What does a binder have to solve at this site? The target, the DUF1642 domain-containing protein from Streptococcus suis, offers a mixed surface: greasy and aromatic side chains lie among several acids, with a few lysines and exposed backbone groups nearby. A binder needs shape for the first, positive charge for the second and hydrogen bonds for the last. The binder here is an antibody Fv, with a heavy chain (HC) and a light chain (LC). Each mutant is compared with the reference, the best design so far. All structures and binding effects here are computed, the effects by scoring modelled interfaces; none is measured.

The target sequence is: MDGYEIEREKLYTVEIPDPNCLDVVTFLCKENGKVFIGGDIFWDELPNYNWKKEPENQLTESEIKQDFEWAWQFREEV

The starting antibody, and first reference, is: VH: EVQLQQSGAELVRPGALVKLSCKASGFDITDFIIHWVKQRPEQGLELIGWIYPGSGITIYDPKFQDKASITADTSSNTAYLQLSSLTSEDTAVYYCARKNNARLKYWGQGTTLTVSS VL: DIKMTQSPSSMSASLGESVTITCKASRDVSIFLSWYQQKPWKSPKTLIYYAKRLADGVPSRFSGSGSGQDYSLTISSLESDDTATYYCLQSISTPLTFGSGTKLELK

Structure prediction before any mutation:
Amino acid sequence: MDGYEIEREKLYTVEIPDPNCLDVVTFLCKENGKVFIGGDIFWDELPNYNWKKEPENQLTESEIKQDFEWAWQFREEV
Amino acid sequence: EVQLQQSGAELVRPGALVKLSCKASGFDITDFIIHWVKQRPEQGLELIGWIYPGSGITIYDPKFQDKASITADTSSNTAYLQLSSLTSEDTAVYYCARKNNARLKYWGQGTTLTVSS
Amino acid sequence: DIKMTQSPSSMSASLGESVTITCKASRDVSIFLSWYQQKPWKSPKTLIYYAKRLADGVPSRFSGSGSGQDYSLTISSLESDDTATYYCLQSISTPLTFGSGTKLELK
């Protein structure tokens, strides 16, 4: 057998809206198999600073829905 | 994959100017913030400043405002730290680092600068 | 500028002991507090970020805690490989600022 075709799972970023915190972007990230809420400093002067390109911020549907199903509505496909 | 490769050791005289380089591979520096860090012999870590090469915005710790100049060349995917009017206080190892989710995750190997008369 | 007051500046401890290193920020840094380990002649390595999250590959005997202005790094069951200097870093406000470092030596 020449092996399997490997299906690529779709990856998403999840930015969590926080109207009370204007200088921080809040998002889901993962480390060591665990998904949690993280963030970073955000300024309007850095519009192309792209936390979305970090692999640790790119999550599968199942990873998001395990503990953060309420946040699935905020997903953006990578 | 993500790597920051810094230029080689420098031995320079007081009053000179030096330009240190930090070449990125595995990512486009226009998408990220690059920090420069100084460590004098047997001393702690000090942030010099950072650049966002995507827009060219730079920020310096006030202690380095008149000493350091941080630039980038996006076509070569390289950040630079220029130090002027060198004194023995500038003898140190200099690191570049990329910030990742609120920490400095990826570090260059460091460049040793020796200022000697 | 946010000042990071790290203590102690140095310590000696025996294999198997627990030690705690503290950092106090001059202002609330929320959870944007990270810890680094640096061995002689090497670049720093991230141990913990977001105050308590272990970086990939870091043993679970390292732990972080704290909120607001007060943070700690605890190393349980010290091993010889833990001989190093440890730094905290705040990343809520630019310029980012390190604590002054804690040199840990094993007896």

How are residues numbered? Simply by counting along each chain as shown, not by an antibody numbering scheme.

What happens when LC tyrosine 49 to phenylalanine is combined with LC isoleucine 92 to glutamine? Tyr49, a framework residue, hydrogen bonds to target Glu31 and packs against Glu31 and Phe36. Ile92, in CDR-L3, only grazes target Val24 and Ile41. The pair is predicted to be harmless, and the reference stays as it is. Phe49 keeps the packing but loses the hydrogen bond, while Gln92 still makes only slight contact. LC Asp56 gains a backbone hydrogen bond to Glu31, which may offset the loss.

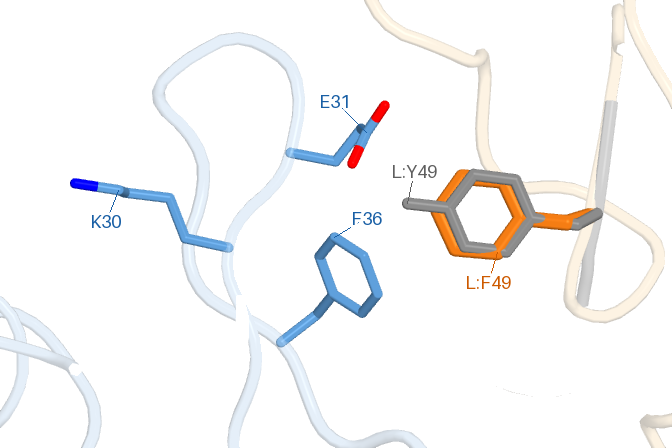
LC tyrosine 49 to phenylalanine beside target Lys30, Glu31 and Phe36, with the old side chain in gray, the new one in orange and the target in blue. Only one of the repeated predictions is pictured each time, with dashes for its possible hydrogen bonds; only those that persist from model to model count as bonds in the text.

Does a different cation, or a larger aromatic, suit the middle of the site? This mutant carries HC lysine 99 to arginine, in CDR-H3, and LC phenylalanine 32 to tryptophan, in CDR-L1. Lys99 forms a salt bridge with target Asp40; Phe32 packs on Val24, Gly39 and Asp40. The mutant ranks better, so both mutations enter the reference. Arg99 keeps the salt bridge, and Trp32 extends its packing to target Ile41. The larger aromatic surface probably contributes, but the two effects are not separated.

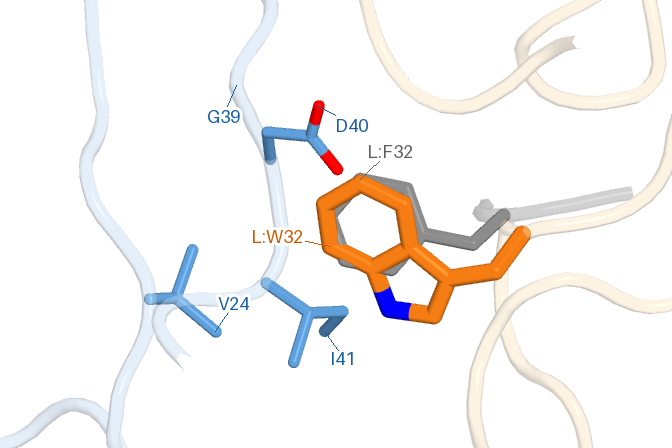
LC phenylalanine 32 to tryptophan, with target Val24, Gly39, Asp40 and Ile41.

Can two tyrosines be replaced, with HC tyrosine 52 to lysine and LC tyrosine 50 to leucine? HC Tyr52, in CDR-H2, packs on target Leu46, Asn48 and Tyr49, and its side chain hydrogen bonds to the backbone of Asn48 and Tyr49. LC Tyr50, in CDR-L2, packs on Phe36, Gly38 and Gly39 and bonds to the backbone of Gly39. The mutant scores below the reference, which stands. Lys52 now bonds only to the backbone of Leu46, and Leu50 merely brushes its old neighbors. Leucine's side chain cannot hydrogen bond, which may be part of the cost, though the pair leaves the blame unassigned.

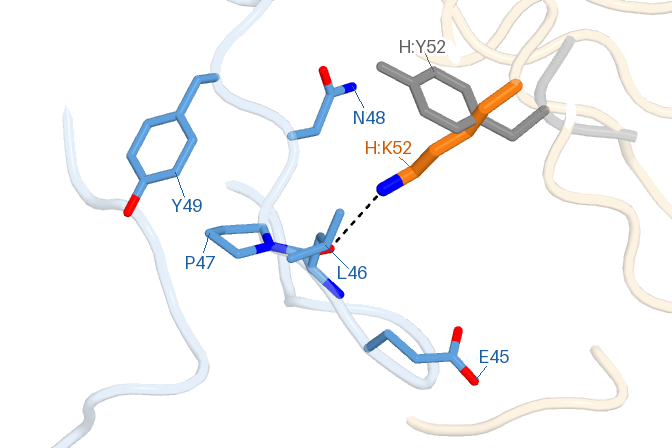
HC tyrosine 52 to lysine, near target Glu45, Leu46, Pro47, Asn48 and Tyr49.

What if HC asparagine 100 to serine shortens a CDR-H3 side chain while LC alanine 55 to leucine lengthens one in CDR-L2? Asn100 hydrogen bonds to target Glu54 and packs on it; Ala55 only skims Glu31 and Asn32. The mutant is predicted to be helpful, and both mutations are carried forward. Ser100 keeps the hydrogen bond without the packing, and Leu55 still touches little. HC Asn101 even loses its contacts with Glu56. LC Asp56 no longer sits close to the like-charged Glu31, a possible relief, but the contacts do not fully explain the gain.

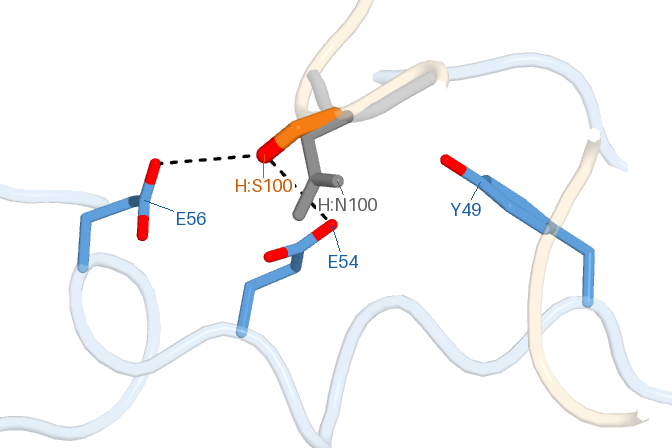
HC asparagine 100 to serine, with target Tyr49, Glu54 and Glu56.

How much do two larger heavy-chain side chains matter? Here HC tyrosine 52 to threonine joins HC arginine 99 to glycine. Tyr52 packs on target Leu46, Pro47 and Tyr49 and bonds to the backbone of Asn48. Arg99 packs on Asp40 and Ile41 and forms a salt bridge with Asp40. Together the mutations are expected to reduce affinity, so the reference is kept. Thr52 retains only the Leu46 packing, and Gly99 just grazes Tyr49. Glycine has no side chain to pair with Asp40, a likely reason for the loss, although Thr52 may share in it.

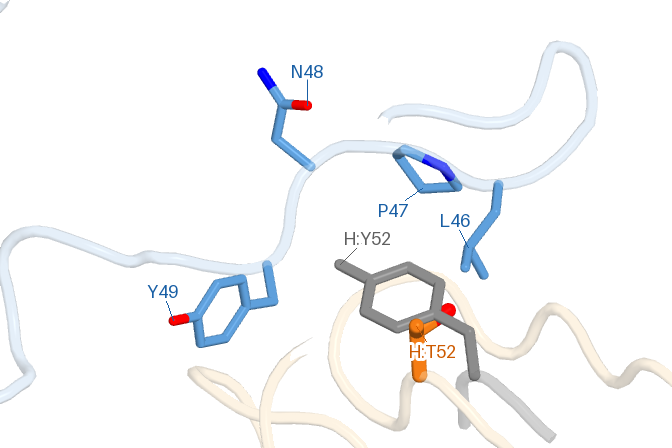
HC tyrosine 52 to threonine, with target Leu46, Pro47, Asn48 and Tyr49.

Is an aromatic ring required at the edge of CDR-H1? The test is HC phenylalanine 32 to glutamine, made with LC threonine 94 to isoleucine in CDR-L3. Phe32 packs on target Glu54, while Thr94 barely reaches Trp43. The mutant scores level with the reference, which does not change. Gln32 gives up the packing but bonds to the backbone of Asn50, and Ile94 now packs on Trp43. New polar and greasy contacts probably balance what is lost, including the packing of HC Asp31 on Lys53.

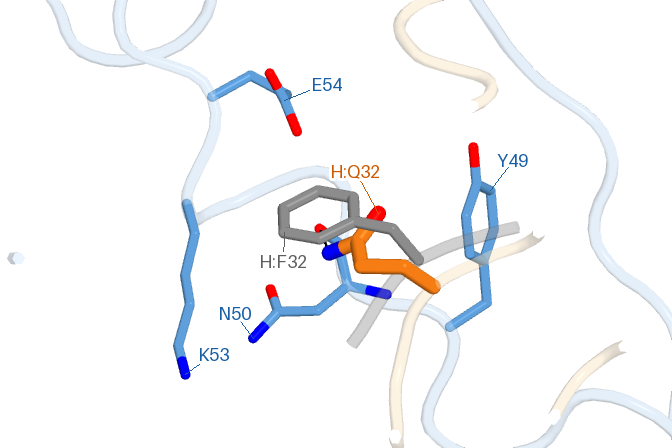
HC phenylalanine 32 to glutamine, beside target Tyr49, Asn50, Lys53 and Glu54.

What do LC leucine 54 to isoleucine and LC aspartate 56 to serine do to CDR-L2? Both original residues hold the target through their own backbone: Leu54 to Asn32, Asp56 to Glu31. The predicted effect is neutral, and the reference remains. Both backbone hydrogen bonds survive, and the Ser56 side chain adds bonds to Glu31 and Asn32. Since the main contacts here come from backbone, the side chains may simply matter less.

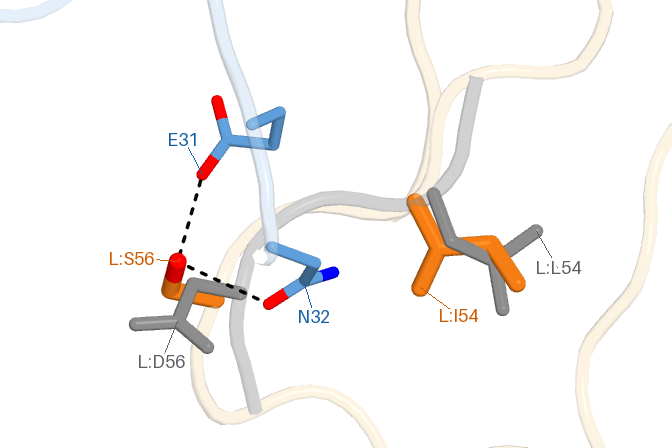
LC aspartate 56 to serine and leucine 54 to isoleucine, with target Glu31 and Asn32.

What follows from HC phenylalanine 32 to leucine together with HC arginine 103 to proline? Phe32 again packs on target Glu54. Arg103, in CDR-H3, forms salt bridges with both Glu31 and Glu56. The mutant ranks far worse, and neither mutation is adopted. Leu32 shifts its packing to Tyr49, while Pro103 has no steady contact with the target. The backbone hydrogen bonds from HC Asn101 and Ala102 to Asp40 also vanish. Removing a positive charge that serves two acids is a probable cause, though Leu32 is not cleared.

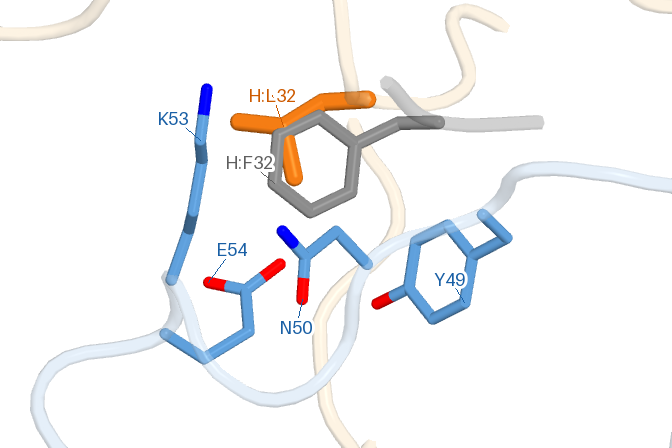
HC phenylalanine 32 to leucine, with target Tyr49, Asn50, Lys53 and Glu54.

Can CDR-H3 carry an acid in place of an amide? This mutant pairs HC asparagine 101 to aspartate with LC aspartate 56 to threonine. Asn101 packs on target Phe27, bonds to Asp40 through its backbone and to Asn57 through its side chain. LC Asp56 makes its backbone bond to Glu31. A large predicted loss follows, leaving the reference in place. Asp101 still packs on Phe27 and even bonds to Tyr49 and Asn57, but it lies close to Glu54. Thr56 keeps the backbone bond and adds side-chain bonds to Glu31 and the backbone of Asn32. Repulsion between the two acids is the likeliest problem, though the mutations are not tested apart.

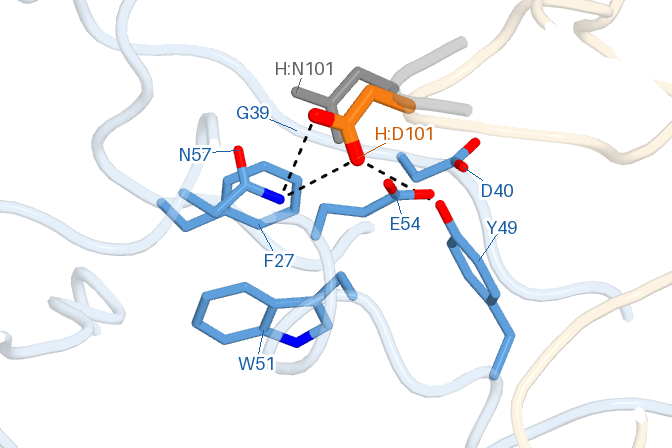
HC asparagine 101 to aspartate, with target Phe27, Gly39, Asp40, Tyr49, Trp51, Glu54 and Asn57.

Does the rim tolerate HC isoleucine 57 to asparagine and LC leucine 55 to alanine? Ile57, in CDR-H2, makes only light contact with target Glu45 and Leu46, as Leu55 does with Glu31 and Asn32. The mutant is predicted to be harmless, and the reference carries on unaltered. Asn57 gains a side-chain bond to the backbone of Glu45; Ala55 touches as little as Leu55 did. The salt bridge between HC Asp31 and Lys53 disappears, but other small contacts form. Residues that contribute little are probably easy to exchange.

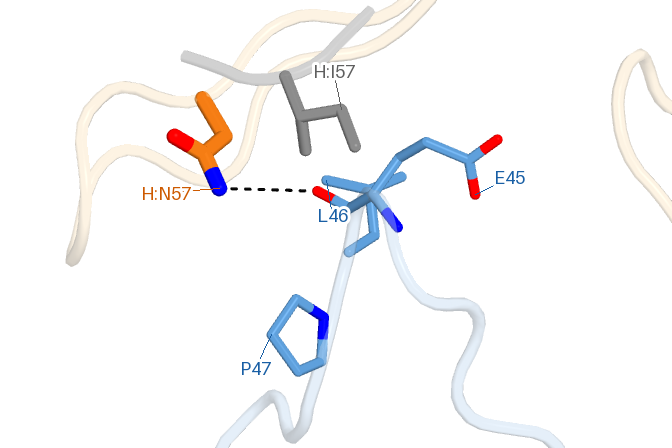
HC isoleucine 57 to asparagine, near target Glu45, Leu46 and Pro47.

What about an acid at the light-chain framework position, with LC tyrosine 49 to glutamate and LC aspartate 56 to threonine? Tyr49 hydrogen bonds to target Glu31 and packs on it, and Asp56 bonds to the same residue through its backbone. This mutant ranks worse and is not carried forward. Glu49 places a negative charge near that of Glu31, while Thr56 keeps its backbone bond and adds side-chain ones. Charge repulsion at position 49 is a reasonable suspect, but Thr56 is present too.

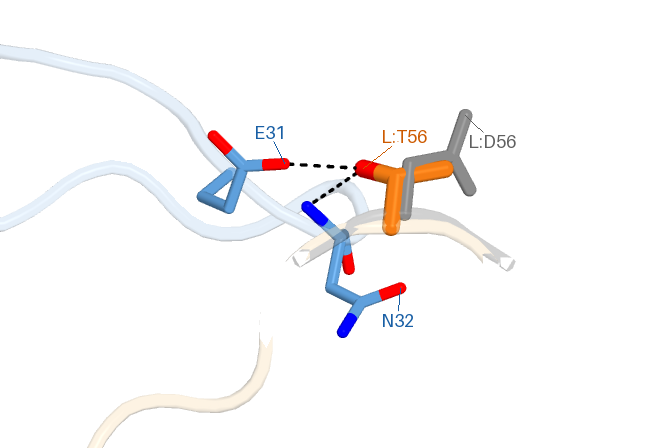
LC aspartate 56 to threonine, with target Glu31 and Asn32.

Could a large aromatic fill more space in CDR-H3? HC asparagine 101 to phenylalanine is tried with LC leucine 55 to isoleucine. Asn101 has the Phe27 packing, the backbone bond to Asp40 and the side-chain bond to Asn57; Leu55 only skims Glu31 and Asn32. The mutant scores far below the reference, which is retained. Phe101 packs on more of the target, namely Phe27, Cys29, Glu54, Glu56 and Asn57, yet the salt bridges from HC Asp31 to Lys53 and from HC Arg103 to Glu56 are lost. The bulky ring may crowd out these polar contacts.

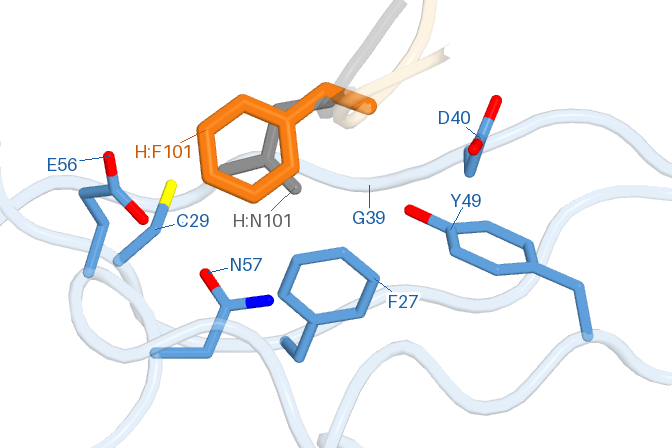
HC asparagine 101 to phenylalanine, with target Phe27, Cys29, Gly39, Asp40, Tyr49, Glu56 and Asn57.

Do rings help at two light-chain positions, through LC aspartate 56 to histidine and LC threonine 94 to tyrosine? Asp56 offers its backbone bond to target Glu31, and Thr94 hardly meets Trp43. The result is about even with the reference, which stays. His56 keeps the backbone bond and adds one to Asn32, while Tyr94 packs on Trp43. The added contacts bring no predicted gain, and nothing in the model clearly says why.

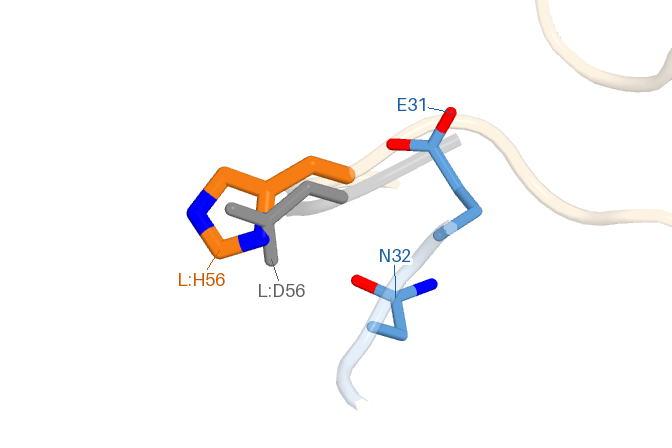
LC aspartate 56 to histidine, with target Glu31 and Asn32.

What if both positions become small and polar, with HC tyrosine 52 to serine and LC threonine 94 to serine? Tyr52 packs on target Leu46, Pro47 and Tyr49 and bonds to the backbone of Asn48; Thr94 just reaches Trp43. The pair is expected to enhance affinity, and both serines join the reference. Ser52 keeps the Asn48 bond and the Pro47 packing, and Ser94 bonds to Glu45. HC Thr30 gains a backbone bond to Asn48, and HC Ile33 now packs on Phe42 and Pro47, although HC Trp50 loses its packing on Trp43 and Leu46. The smaller side chain at position 52 may let neighboring loops settle closer.

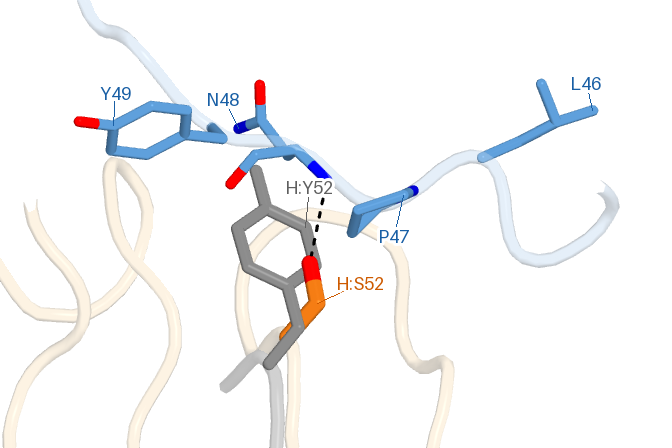
HC tyrosine 52 to serine, with target Leu46, Pro47, Asn48 and Tyr49.

How does CDR-H3 respond to HC arginine 99 to glutamate with HC serine 100 to leucine? Arg99 forms its salt bridge with target Asp40, bonds to the backbone of Ile41 and packs on Phe42. Ser100 hydrogen bonds to Glu54 and Glu56. The predicted loss is large, and the reference is unchanged. Glu99 bonds to Tyr49 but sits near Asp40 with the same charge, and Leu100 can only pack on Glu54. Turning an attraction into a repulsion probably hurts, with the lost serine bonds a possible second cost.

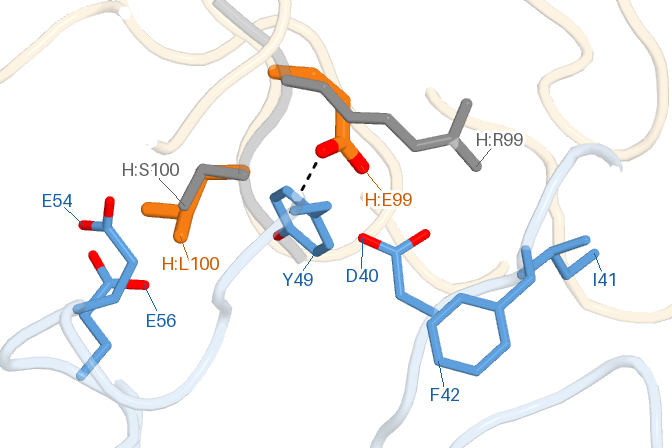
HC arginine 99 to glutamate and serine 100 to leucine, with target Asp40, Ile41, Phe42, Tyr49, Glu54 and Glu56.

Are close relatives good enough, as in HC isoleucine 33 to leucine and HC arginine 99 to lysine? Ile33, in CDR-H1, packs on target Phe42, Pro47 and Tyr49, and Arg99 has the three contacts just described. The mutant is predicted to be harmful, so the reference holds. Lys99 preserves the salt bridge but not the Ile41 bond or the Phe42 packing, and Leu33 barely touches Trp43. Matching charge alone seems insufficient, though the share of each mutation is unknown.

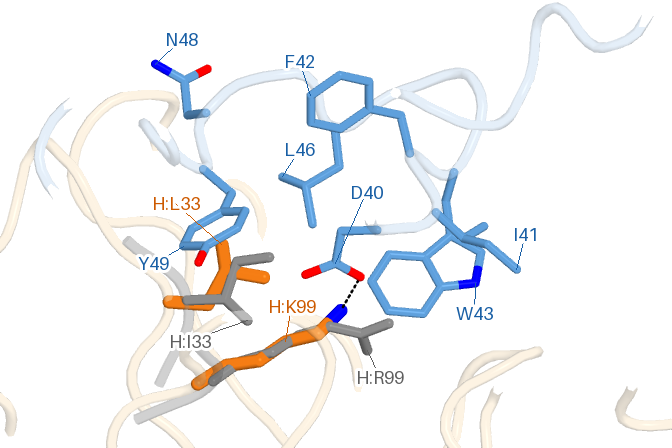
HC arginine 99 to lysine and isoleucine 33 to leucine, with target Asp40, Ile41, Phe42, Trp43, Leu46, Asn48 and Tyr49.

Which design is best overall? It is the reference that includes the two serines, and it is predicted to rank far better than the start. It carries HC tyrosine 52 to serine, lysine 99 to arginine and asparagine 100 to serine, plus LC phenylalanine 32 to tryptophan, alanine 55 to leucine and threonine 94 to serine.

The best design's sequence is: VH: EVQLQQSGAELVRPGALVKLSCKASGFDITDFIIHWVKQRPEQGLELIGWISPGSGITIYDPKFQDKASITADTSSNTAYLQLSSLTSEDTAVYYCARRSNARLKYWGQGTTLTVSS VL: DIKMTQSPSSMSASLGESVTITCKASRDVSIWLSWYQQKPWKSPKTLIYYAKRLLDGVPSRFSGSGSGQDYSLTISSLESDDTATYYCLQSISSPLTFGSGTKLELK

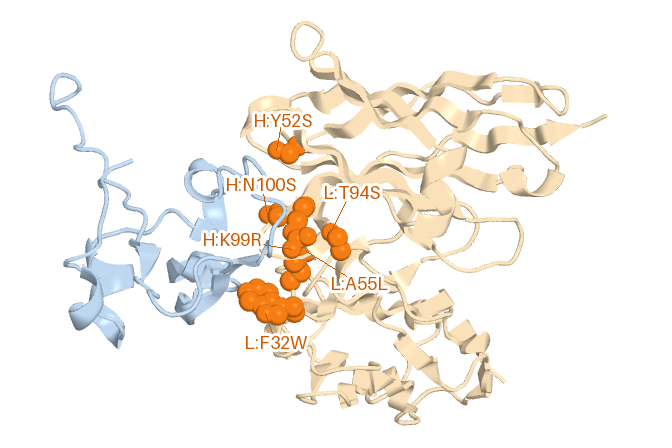
The whole final complex, with the target in pale blue, the binder in pale orange and the side chains that differ from the start as orange spheres.

So what does this target want from a binder? The predictions favor positive charge facing its acids: arginine at HC 99 for Asp40, and arginine at HC 103 for Glu31 and Glu56. They favor asparagine at HC 101, where both an acid and a bulky ring appear in mutants that score far lower. At HC 52, serine is in a winning pair, while lysine and threonine are in losing ones, so small size alone may not be enough. Serine at HC 100 and isoleucine at HC 33 also look worth keeping.

On the light chain, the models favor a broad aromatic at position 32 and tyrosine at position 50. Position 49 accepts tyrosine or phenylalanine. Positions 56 and 94 look forgiving, as do HC 32 and 57, though some replacements there were seen only in losing pairs.

What should be avoided? Above all, new acids near Glu31, Asp40 or Glu54: all three mutants that add one rank lower. Extra packing is no substitute for well-placed polar contacts. Because every mutant changes two residues, these lessons remain inferences, and whether any of these designs really binds is unknown.